A nanobody against a RelE/ParE family toxin from Aquibium

A glycine flanked by two tyrosines lay in a helix at the site studied here, leaving a gap where most residues would present a side chain. Around it were charged and polar helical residues, along with hydrophobic ones from both helix and strand. The target was a RelE/ParE family toxin of a type II toxin-antitoxin system from Aquibium, possibly just one domain of it, and the binder was a 125-residue nanobody. All structures and outcomes described here were computed, and none was measured in an experiment.

Target sequence: MKIRLTRAASDEIQDIYGYLAIQLPSARAGFEERLLQVLRDIRDFPETGRATDKASVRIRNTRPYPYLIYFRTSASEVVVVRVLHGARDPKLCPPDLASRYP

Starting nanobody: QVQLVESGGGSVQAGGSLRLSCAASGTTFGITLYGWFRQAPGKEREGVAALSVRRGTTYYADSVKGRFTVSLDNAKNTVYLQMNSLKPEDTALYYCAAFAKAYTADGILYLTPYWGQGTQVTVSA

Co-folded model of the target and the binder:
């Protein structure tokens, strides 16, 4: 199955990289490695993660990092639609994790 | 495939200013983020400032906020670091970096860094 990112998701990943490269440089390479791992898991097992109220939109966390990956699946591809800081979803991003990566 | 050339380093007294330049050449269409990093003797390299190419969003280390400004002339593929109110603790070798989009063999997006050779900034008390 193929995986792709919307422009919004790609921009959001690049913003996270820019933030980490400057504010938490020791975390940047680790986050990149974790993100690649999670994206591969989503591609191979797209039914993982938490379902949402919107049809076919699912959420996967990137623990130990506080970012949430929003994606949808069709018959032929997985589309990552957003990558957002999880401060607004305490069930998936506890407050202590959120505060470490503002 | 991307080459970066820094210039503008030198020696100044505390309170002074310098402007660093970093000219990018080669396959620059894929560059999504430019950054300035620095390394003082006996310390690890640290991030100073970064700029997102598409959105123009800027990021600054807390130690330089309000004193340093990163900017991009996209037509010239040149990124700048304006450094004002310089302090002795700003003394370091300053590196330009460019982060370009790349894809793994299985099609997953990541960023590949390219680095310049660095330019020395020395701030005397």
């Amino acid at each position: 199955m193929k995986i792709r990112l919307t422009r919004a998701a790609s921009d959001e990943i690049q913003d996270i990289y820019g933030y980490l490269a400057i504010q938490l440089p020791s975390a940047r390479a680790g986050f990149e490695e974790r993100l690649l791992q999670v994206l591969r898991d989503i591609r191979d097992f797209p039914e993982t993660g938490r379902a949402t109220d919107k049809a076919s939109v699912r959420i996967r966390n990137t623990r130990p990092y506080p970012y949430l990956i929003y994606f949808r699946t069709s018959a032929s591809e997985v589309v990552v639609v957003r990558v957002l800081h999880g401060a607004r979803d305490p069930k998936l991003c506890p407050p202590d994790l959120a505060s470490r990566y503002p | 495939q991307v080459q970066l050339v820094e210039s503008g380093g030198g020696s100044v007294q505390a309170g002074g200013s310098l402007r660093l330049s970093c000219a990018a050449s080669g396959t620059t269409f894929g560059i999504t983020l430019y950054g300035w990093f620095r390394q003082a003797p006996g310390k690890e390299r640290e991030g100073v400032a970064a700029l997102s190419v598409r959105r123009g969003t800027t990021y600054y280390a807390d130690s330089v906020k309000g004193r340093f400004t990163v900017s991009l002339d996209n037509a010239k593929n040149t990124v700048y670091l304006q450094m004002n109110s310089l302090k002795p603790e700003d003394t370091a070798l300053y590196y330009c970096a460019a982060f370009a989009k790349a894809y793994t063999a299985d099609g997953i997006l990541y960023l590949t860094p390219y680095w310049g050779q660095g330019t020395q900034v020395t701030v005397s008390a």

Residues were numbered sequentially along each chain, not by an antibody scheme. In the starting model, the binder's CDR1 lay against target Q14 and the glycine, G18. CDR2 ran along the target from R7 to I22, while CDR3 reached L5, Y17 and the stretch from E32 to R43. Each candidate was made from the best design so far, called the template, and compared with it.

The first candidate carried T32H in CDR1, and its predicted affinity held steady. The binder's threonine had rested against target Q14, and histidine kept that contact while adding a hydrogen bond to it. An exposed glutamine can already bond to water, which may be why a new partner brought little. The starting design remained the template.

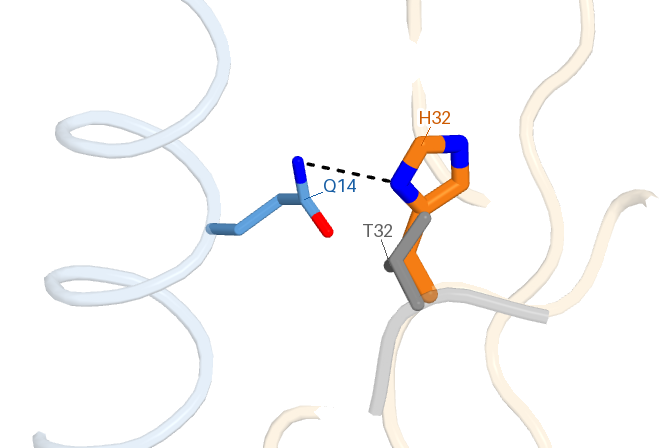
T32H beside target Q14, with the old side chain in gray, the new one in orange and target residues in blue. Throughout, dashed lines are the polar contacts of just the one model drawn; only those that persist from model to model count as bonds in the text.

For the R55Y variant, in CDR2, the computed affinity declined. The arginine had formed salt bridges with target D11 and D15, acidic residues one helical turn apart. The tyrosine could not be placed with confidence, so its contacts were unknown, but losing a positive charge beside this acidic patch was a plausible cost. R55 was kept.

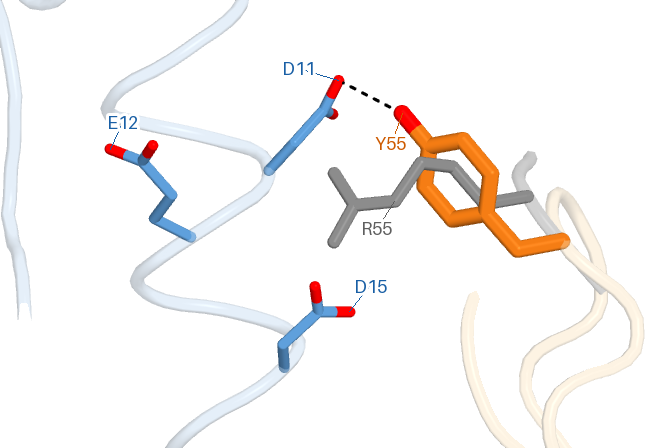
R55Y with target D11, E12 and D15.

With Y59T in CDR2 and D106Y in CDR3, the binder appeared to match the template in predicted binding. Y59 had hydrogen-bonded to the side chain and backbone of target D15 and covered G18, Y19 and I22, whereas threonine touched only Y19 and I22. At 106, tyrosine lay against target R43 but gave up the aspartate's salt bridges to R40 and R43. Elsewhere, binder S52 gained a hydrogen bond to target D15, and binder R55 lost its bridge to D11. Neither mutation was carried forward.

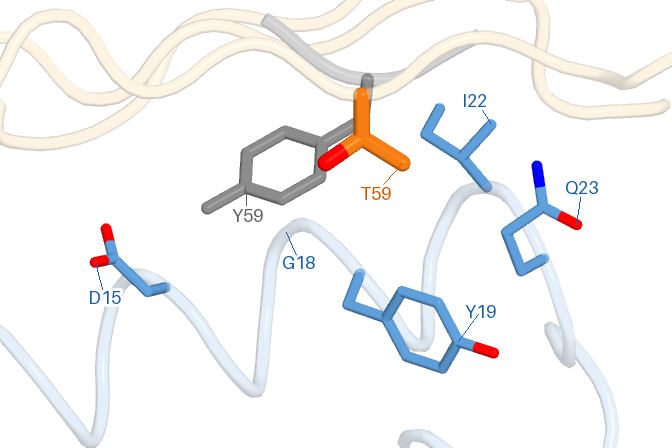
Y59T with target D15, G18, Y19, I22 and Q23.

D106Y on its own disfavored binding in the model. Again the salt bridges to target R40 and R43 disappeared, along with a backbone hydrogen bond to R43 and the bridge from binder R55 to target D11. A neutral ring seemed a poor substitute for a carboxylate facing arginines. The comparison also implied that Y59T had offset this loss in the previous candidate, perhaps through the new S52 bond. The template kept D106.

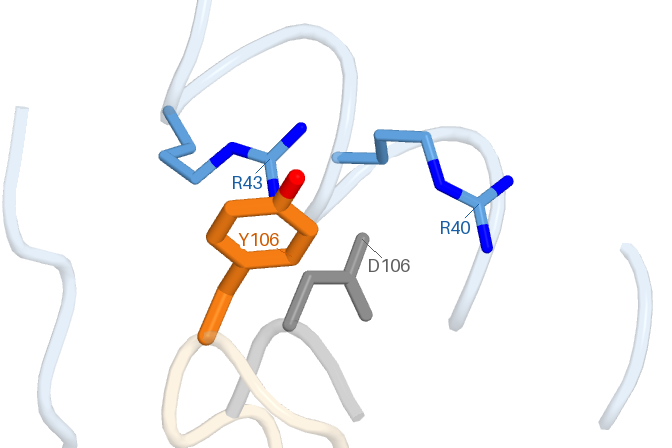
D106Y with target R40 and R43.

L109F, in CDR3, amounted to a large upgrade in predicted binding. Leucine had touched only target L5, on the strand, while phenylalanine reached both L5 and the helical I13. The larger ring probably filled the hydrophobic space between them more completely. Binder L111 also picked up target Q14, and the gain came despite a few losses elsewhere, including the bridge from binder R55 to target D11. This candidate became the template.

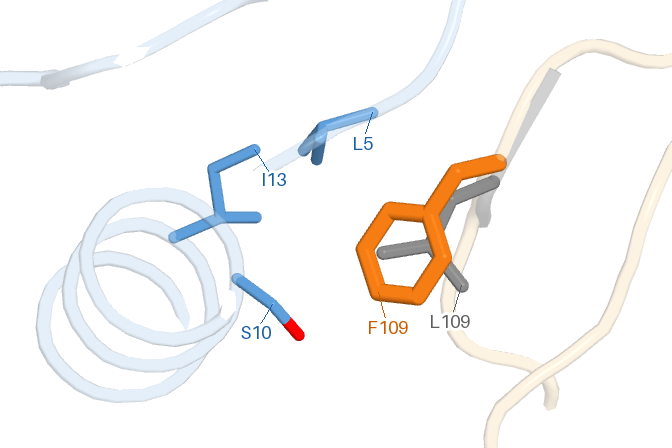
L109F with target L5, S10 and I13.

When the binder was modified through R54Y in CDR2, its predicted affinity fell. R54 had looked awkward, because it lay against the like-charged target R7, but it also made a salt bridge with D11. Tyrosine held no lasting contact with the target. Apparently the arginine's interactions were worth more than relief from the repulsion, and the mutation was dropped.

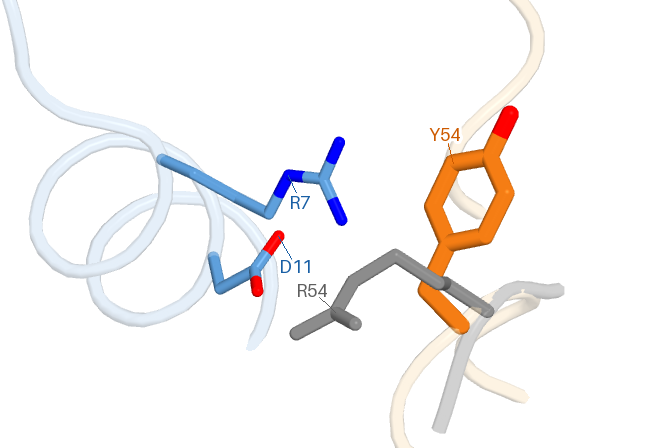
R54Y with target R7 and D11.

For the variant combining R54K with G107S in CDR3, the modelled affinity declined. Lysine stayed near the positive charge of target R7 but no longer packed against it or bridged to D11. Serine at 107 lost the glycine's faint contact with target I3. New contacts from binder F99 to target R28 and binder Y110 to target E32 did not make up the difference. The result fitted a need for arginine's reach at 54, though the two mutations could not be separated. Both were discarded.

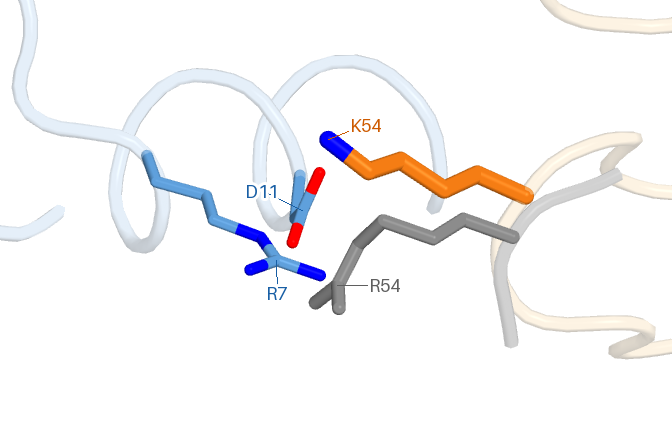
R54K with target R7 and D11.

With Y59G in place, the binder was predicted to underperform the template. Glycine only grazed target I22, giving up the tyrosine's hydrogen bonds to D15 and its cover over G18 and Y19. Threonine, tolerated earlier alongside D106Y, had still packed against Y19 and I22. The position therefore seemed to need a side chain that reached this surface, though not necessarily a ring. Y59 stayed.

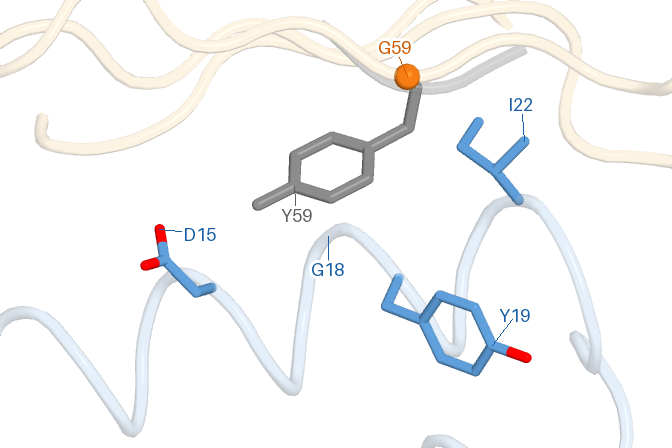
Y59G with target D15, G18, Y19 and I22.

F109S strongly disfavored binding in the model. The small, polar serine merely brushed target L5 and L36 and did not reach I13, and binder Y59 also lost its bond to the backbone of target D15. The predicted order at 109 was thus phenylalanine, then leucine, then serine, as would be expected if hydrophobic bulk were what this spot rewarded. The template kept F109.

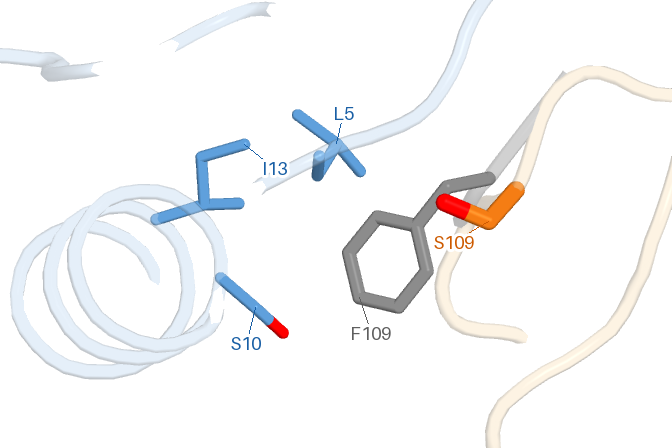
F109S with target L5, S10 and I13.

I108L, next door in CDR3, counted as an upgrade in predicted binding. In the template, isoleucine lay against target L36, L39, R40 and R43. Leucine kept L36 and L39 but exchanged the arginines for I3. The two side chains are the same size and branch at different points, so the benefit probably came from a better fit among hydrophobic neighbors. Nearby, binder F109 gained contact with target Q14, and Y110 and L111 engaged target E32, while binder D106 lost its backbone bond to R43. This became the new template.

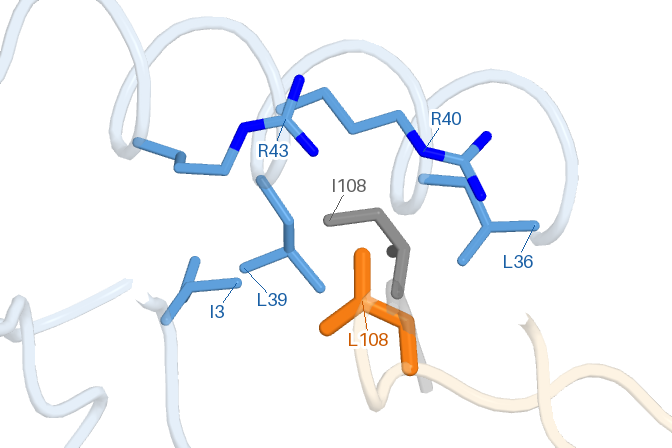
I108L with target I3, L36, L39, R40 and R43.

The binder was next modified through L33I in CDR1, and its computed affinity held steady. Leucine sat over target G18, where the absence of a side chain lets a hydrophobic group approach the helix closely. Isoleucine did the same and also touched Y17, but that extra contact made no clear difference. The template was unchanged.

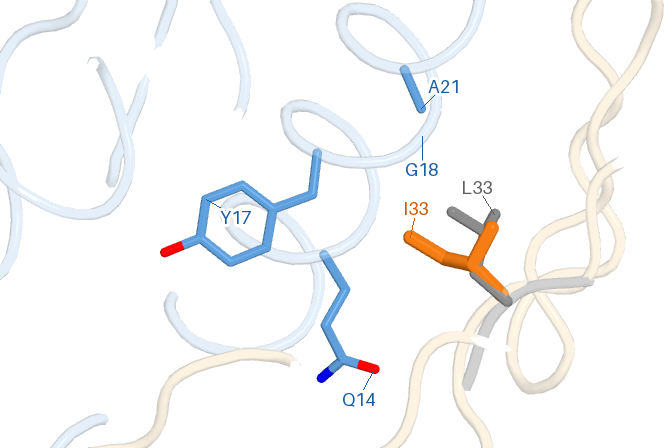
L33I with target Q14, Y17, G18 and A21.

For the variant pairing T32A with L33I, the predicted affinity improved. Alanine rested against target Q14 as threonine had, isoleucine again covered Y17 and G18, and binder S52 gained a hydrogen bond to target D15. Since L33I alone had been neutral, the gain pointed to T32A, either by itself or in cooperation with the isoleucine. A smaller side chain may have let the loops settle against the helix, although the contacts at 32 did not show this. Both mutations entered the template.

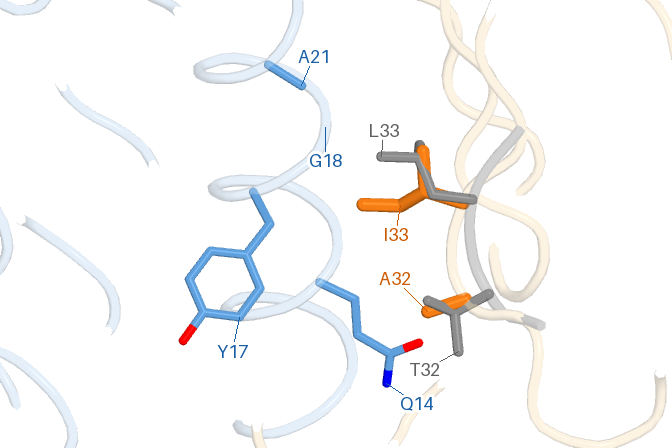
T32A and L33I with target Q14, Y17, G18 and A21.

With T112Y in CDR3, the binder appeared to match the template in modelled affinity. Neither threonine nor tyrosine kept up any contact with the target, so the added ring had nothing to work on. The mutation was not retained.

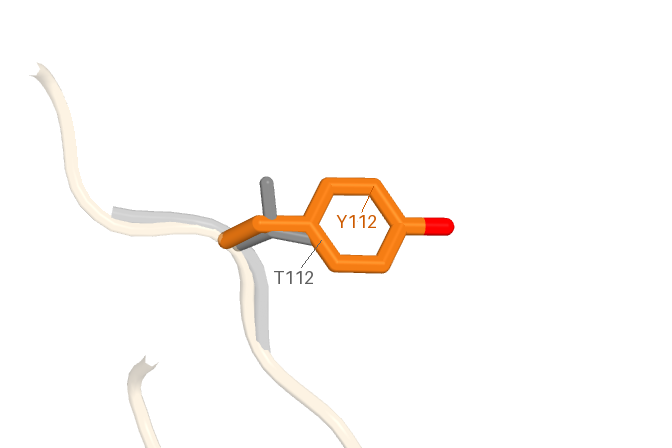
T112Y, with no target residue close enough to be drawn.

T57N in CDR2, together with Y103P in CDR3, had a neutral influence on predicted binding. Asparagine turned the threonine's marginal contact with target D15 into a hydrogen bond, and binder S52 also packed against D15. Position 103 had no stable target contact before or after. D15 already had polar partners in binder S52, R55 and Y59, so another may have added little, though opposing effects of the two mutations could not be excluded. Neither was kept.

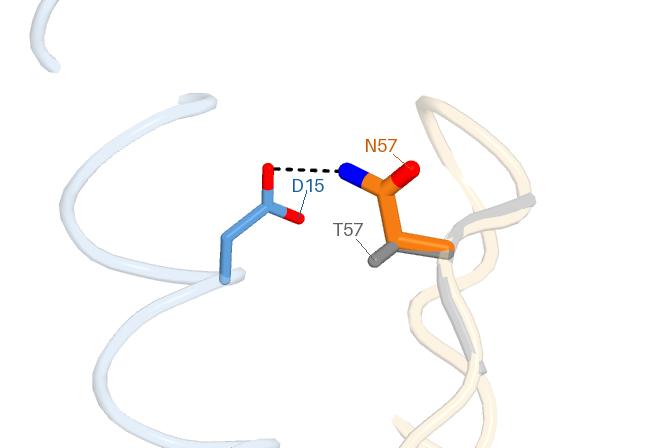
T57N with target D15.

L108F came out as a downgrade in predicted binding. Phenylalanine kept the leucine's contacts with target I3, L36 and L39 and added R40, but the neighboring binder F109 lost its hold on target L5. The likely explanation was crowding, with a ring at 108 displacing the useful ring at 109. Touching more of the target at one position did not ensure a better interface overall. L108 remained.

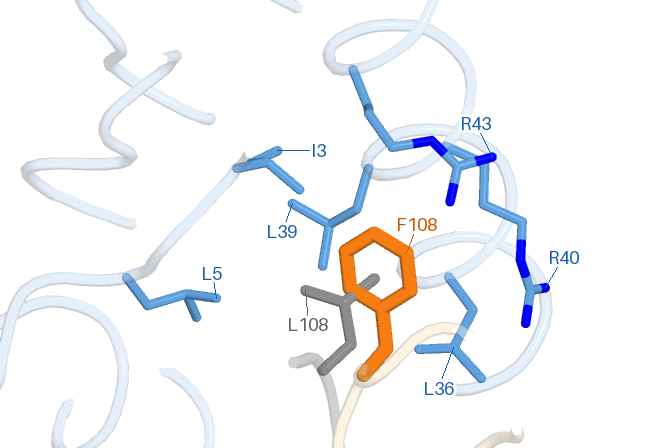
L108F with target I3, L5, L36, L39, R40 and R43.

When the binder was modified through A32Y, its predicted affinity fell sharply. Tyrosine still lay against target Q14, but the surrounding contacts shifted. Binder I33 moved from target G18 toward Q14, S52 lost its bond to target D15, and L108 lost target I3. New contacts from binder F37 to target A21 and T104 to target L36 did not compensate. Histidine had been tolerated here in the starting design, so the site had some room, but tyrosine was probably too long to fit without moving the binder. The template kept A32.

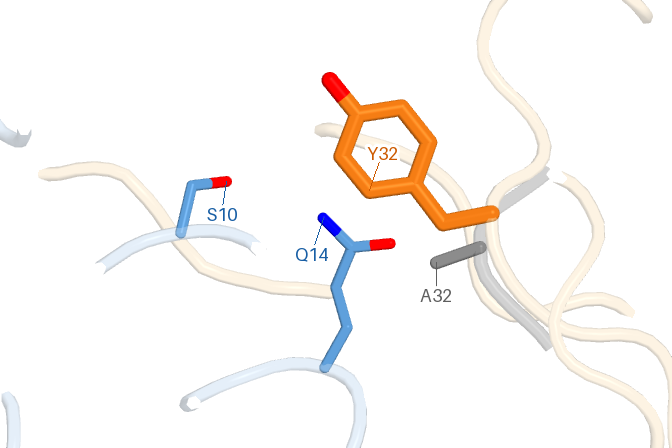
A32Y with target S10 and Q14.

For the F99H variant, in CDR3, the computed affinity declined steeply. Phenylalanine had packed against target R28, whose long side chain and flat charged end suit an aromatic partner, while the smaller, more polar histidine scarcely reached it. Binder I33 and L108 also lost target G18 and I3, respectively, even as R55 regained its bridge to target D11. The weakened R28 contact alone hardly explained so large a drop, and F99 may also have supported the shape of the loop. It was retained.

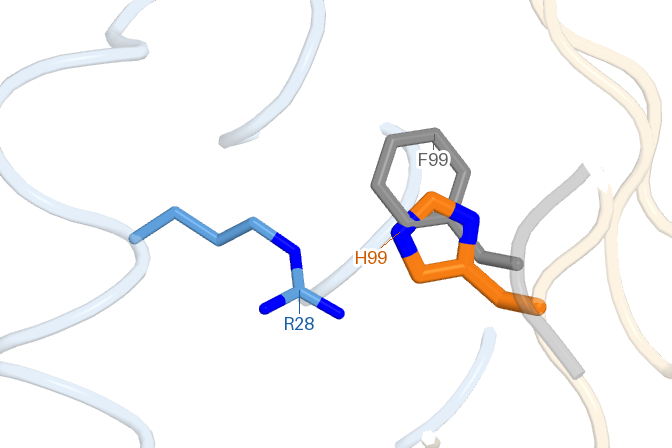
F99H with target R28.

With K101V and T104S in CDR3, the binder was predicted to underperform the template. Position 101 only skimmed target Q14 before and after, and the same was true of position 104 and target R40. Elsewhere, binder L108 lost target I3, while I33 and L111 gained Q14. The contacts at the mutated positions did not explain the decline, and neither mutation could be singled out. Both were dropped.

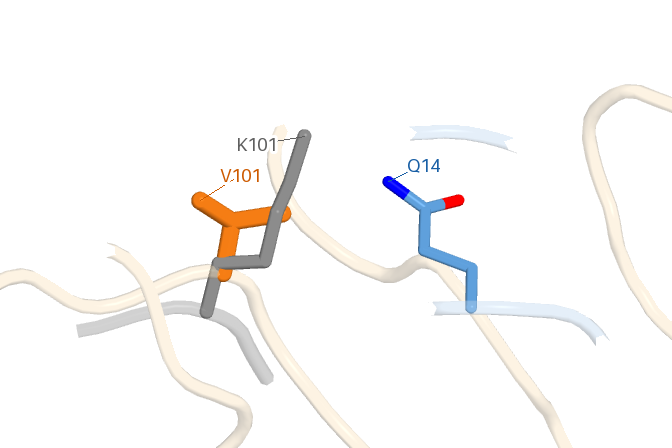
K101V with target Q14.

T57Y had a neutral influence on modelled binding. Tyrosine packed against target D15, which threonine had only grazed, and binder K101 came to rest against target Q14. As with asparagine earlier, closer contact from 57 brought no evident benefit, suggesting a tolerant position at the rim of the interface. The template stayed as it was.

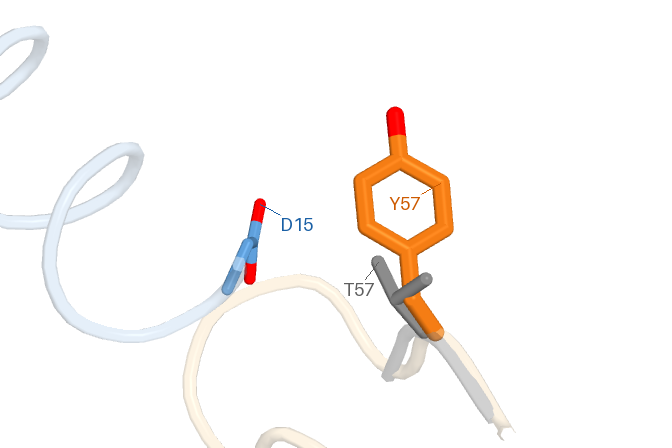
T57Y with target D15.

The best design overall carried T32A, L33I, I108L and L109F. It was predicted to bind far better than the starting nanobody, and its interface was modelled with confidence.

Final nanobody: QVQLVESGGGSVQAGGSLRLSCAASGTTFGIAIYGWFRQAPGKEREGVAALSVRRGTTYYADSVKGRFTVSLDNAKNTVYLQMNSLKPEDTALYYCAAFAKAYTADGLFYLTPYWGQGTQVTVSA

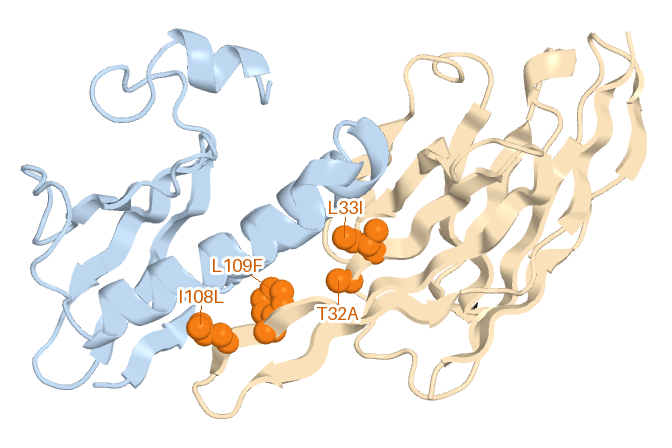
The whole final complex, with the target in pale blue, the binder in pale orange and the side chains that differ from the start as orange spheres.

The predictions favored a binder that fitted CDR3 closely to the target's hydrophobic residues, with phenylalanine at 109 spanning target L5 and I13 and leucine at 108 against I3, L36 and L39. They also favored phenylalanine at 99 beside target R28. In CDR1, the preferred pair was a small alanine at 32 against target Q14 and isoleucine at 33 over Y17 and G18. Binder position 59 did best with a side chain that reached target Y19 and I22. Around this packing, the models preferred complementary charges, with binder R54 and R55 facing target D11 and D15, and binder D106 facing target R40 and R43.

The predictions argued against replacing those charges with tyrosine, putting a small polar residue at 109 or histidine at 99, stripping 59 to glycine, or crowding the interface with tyrosine at 32 or phenylalanine at 108. Extra hydrogen bonds at the rim and added bulk at 57 or 112 earned little. The computed gains came with changes in the size and shape of nonpolar side chains at positions already touching the target.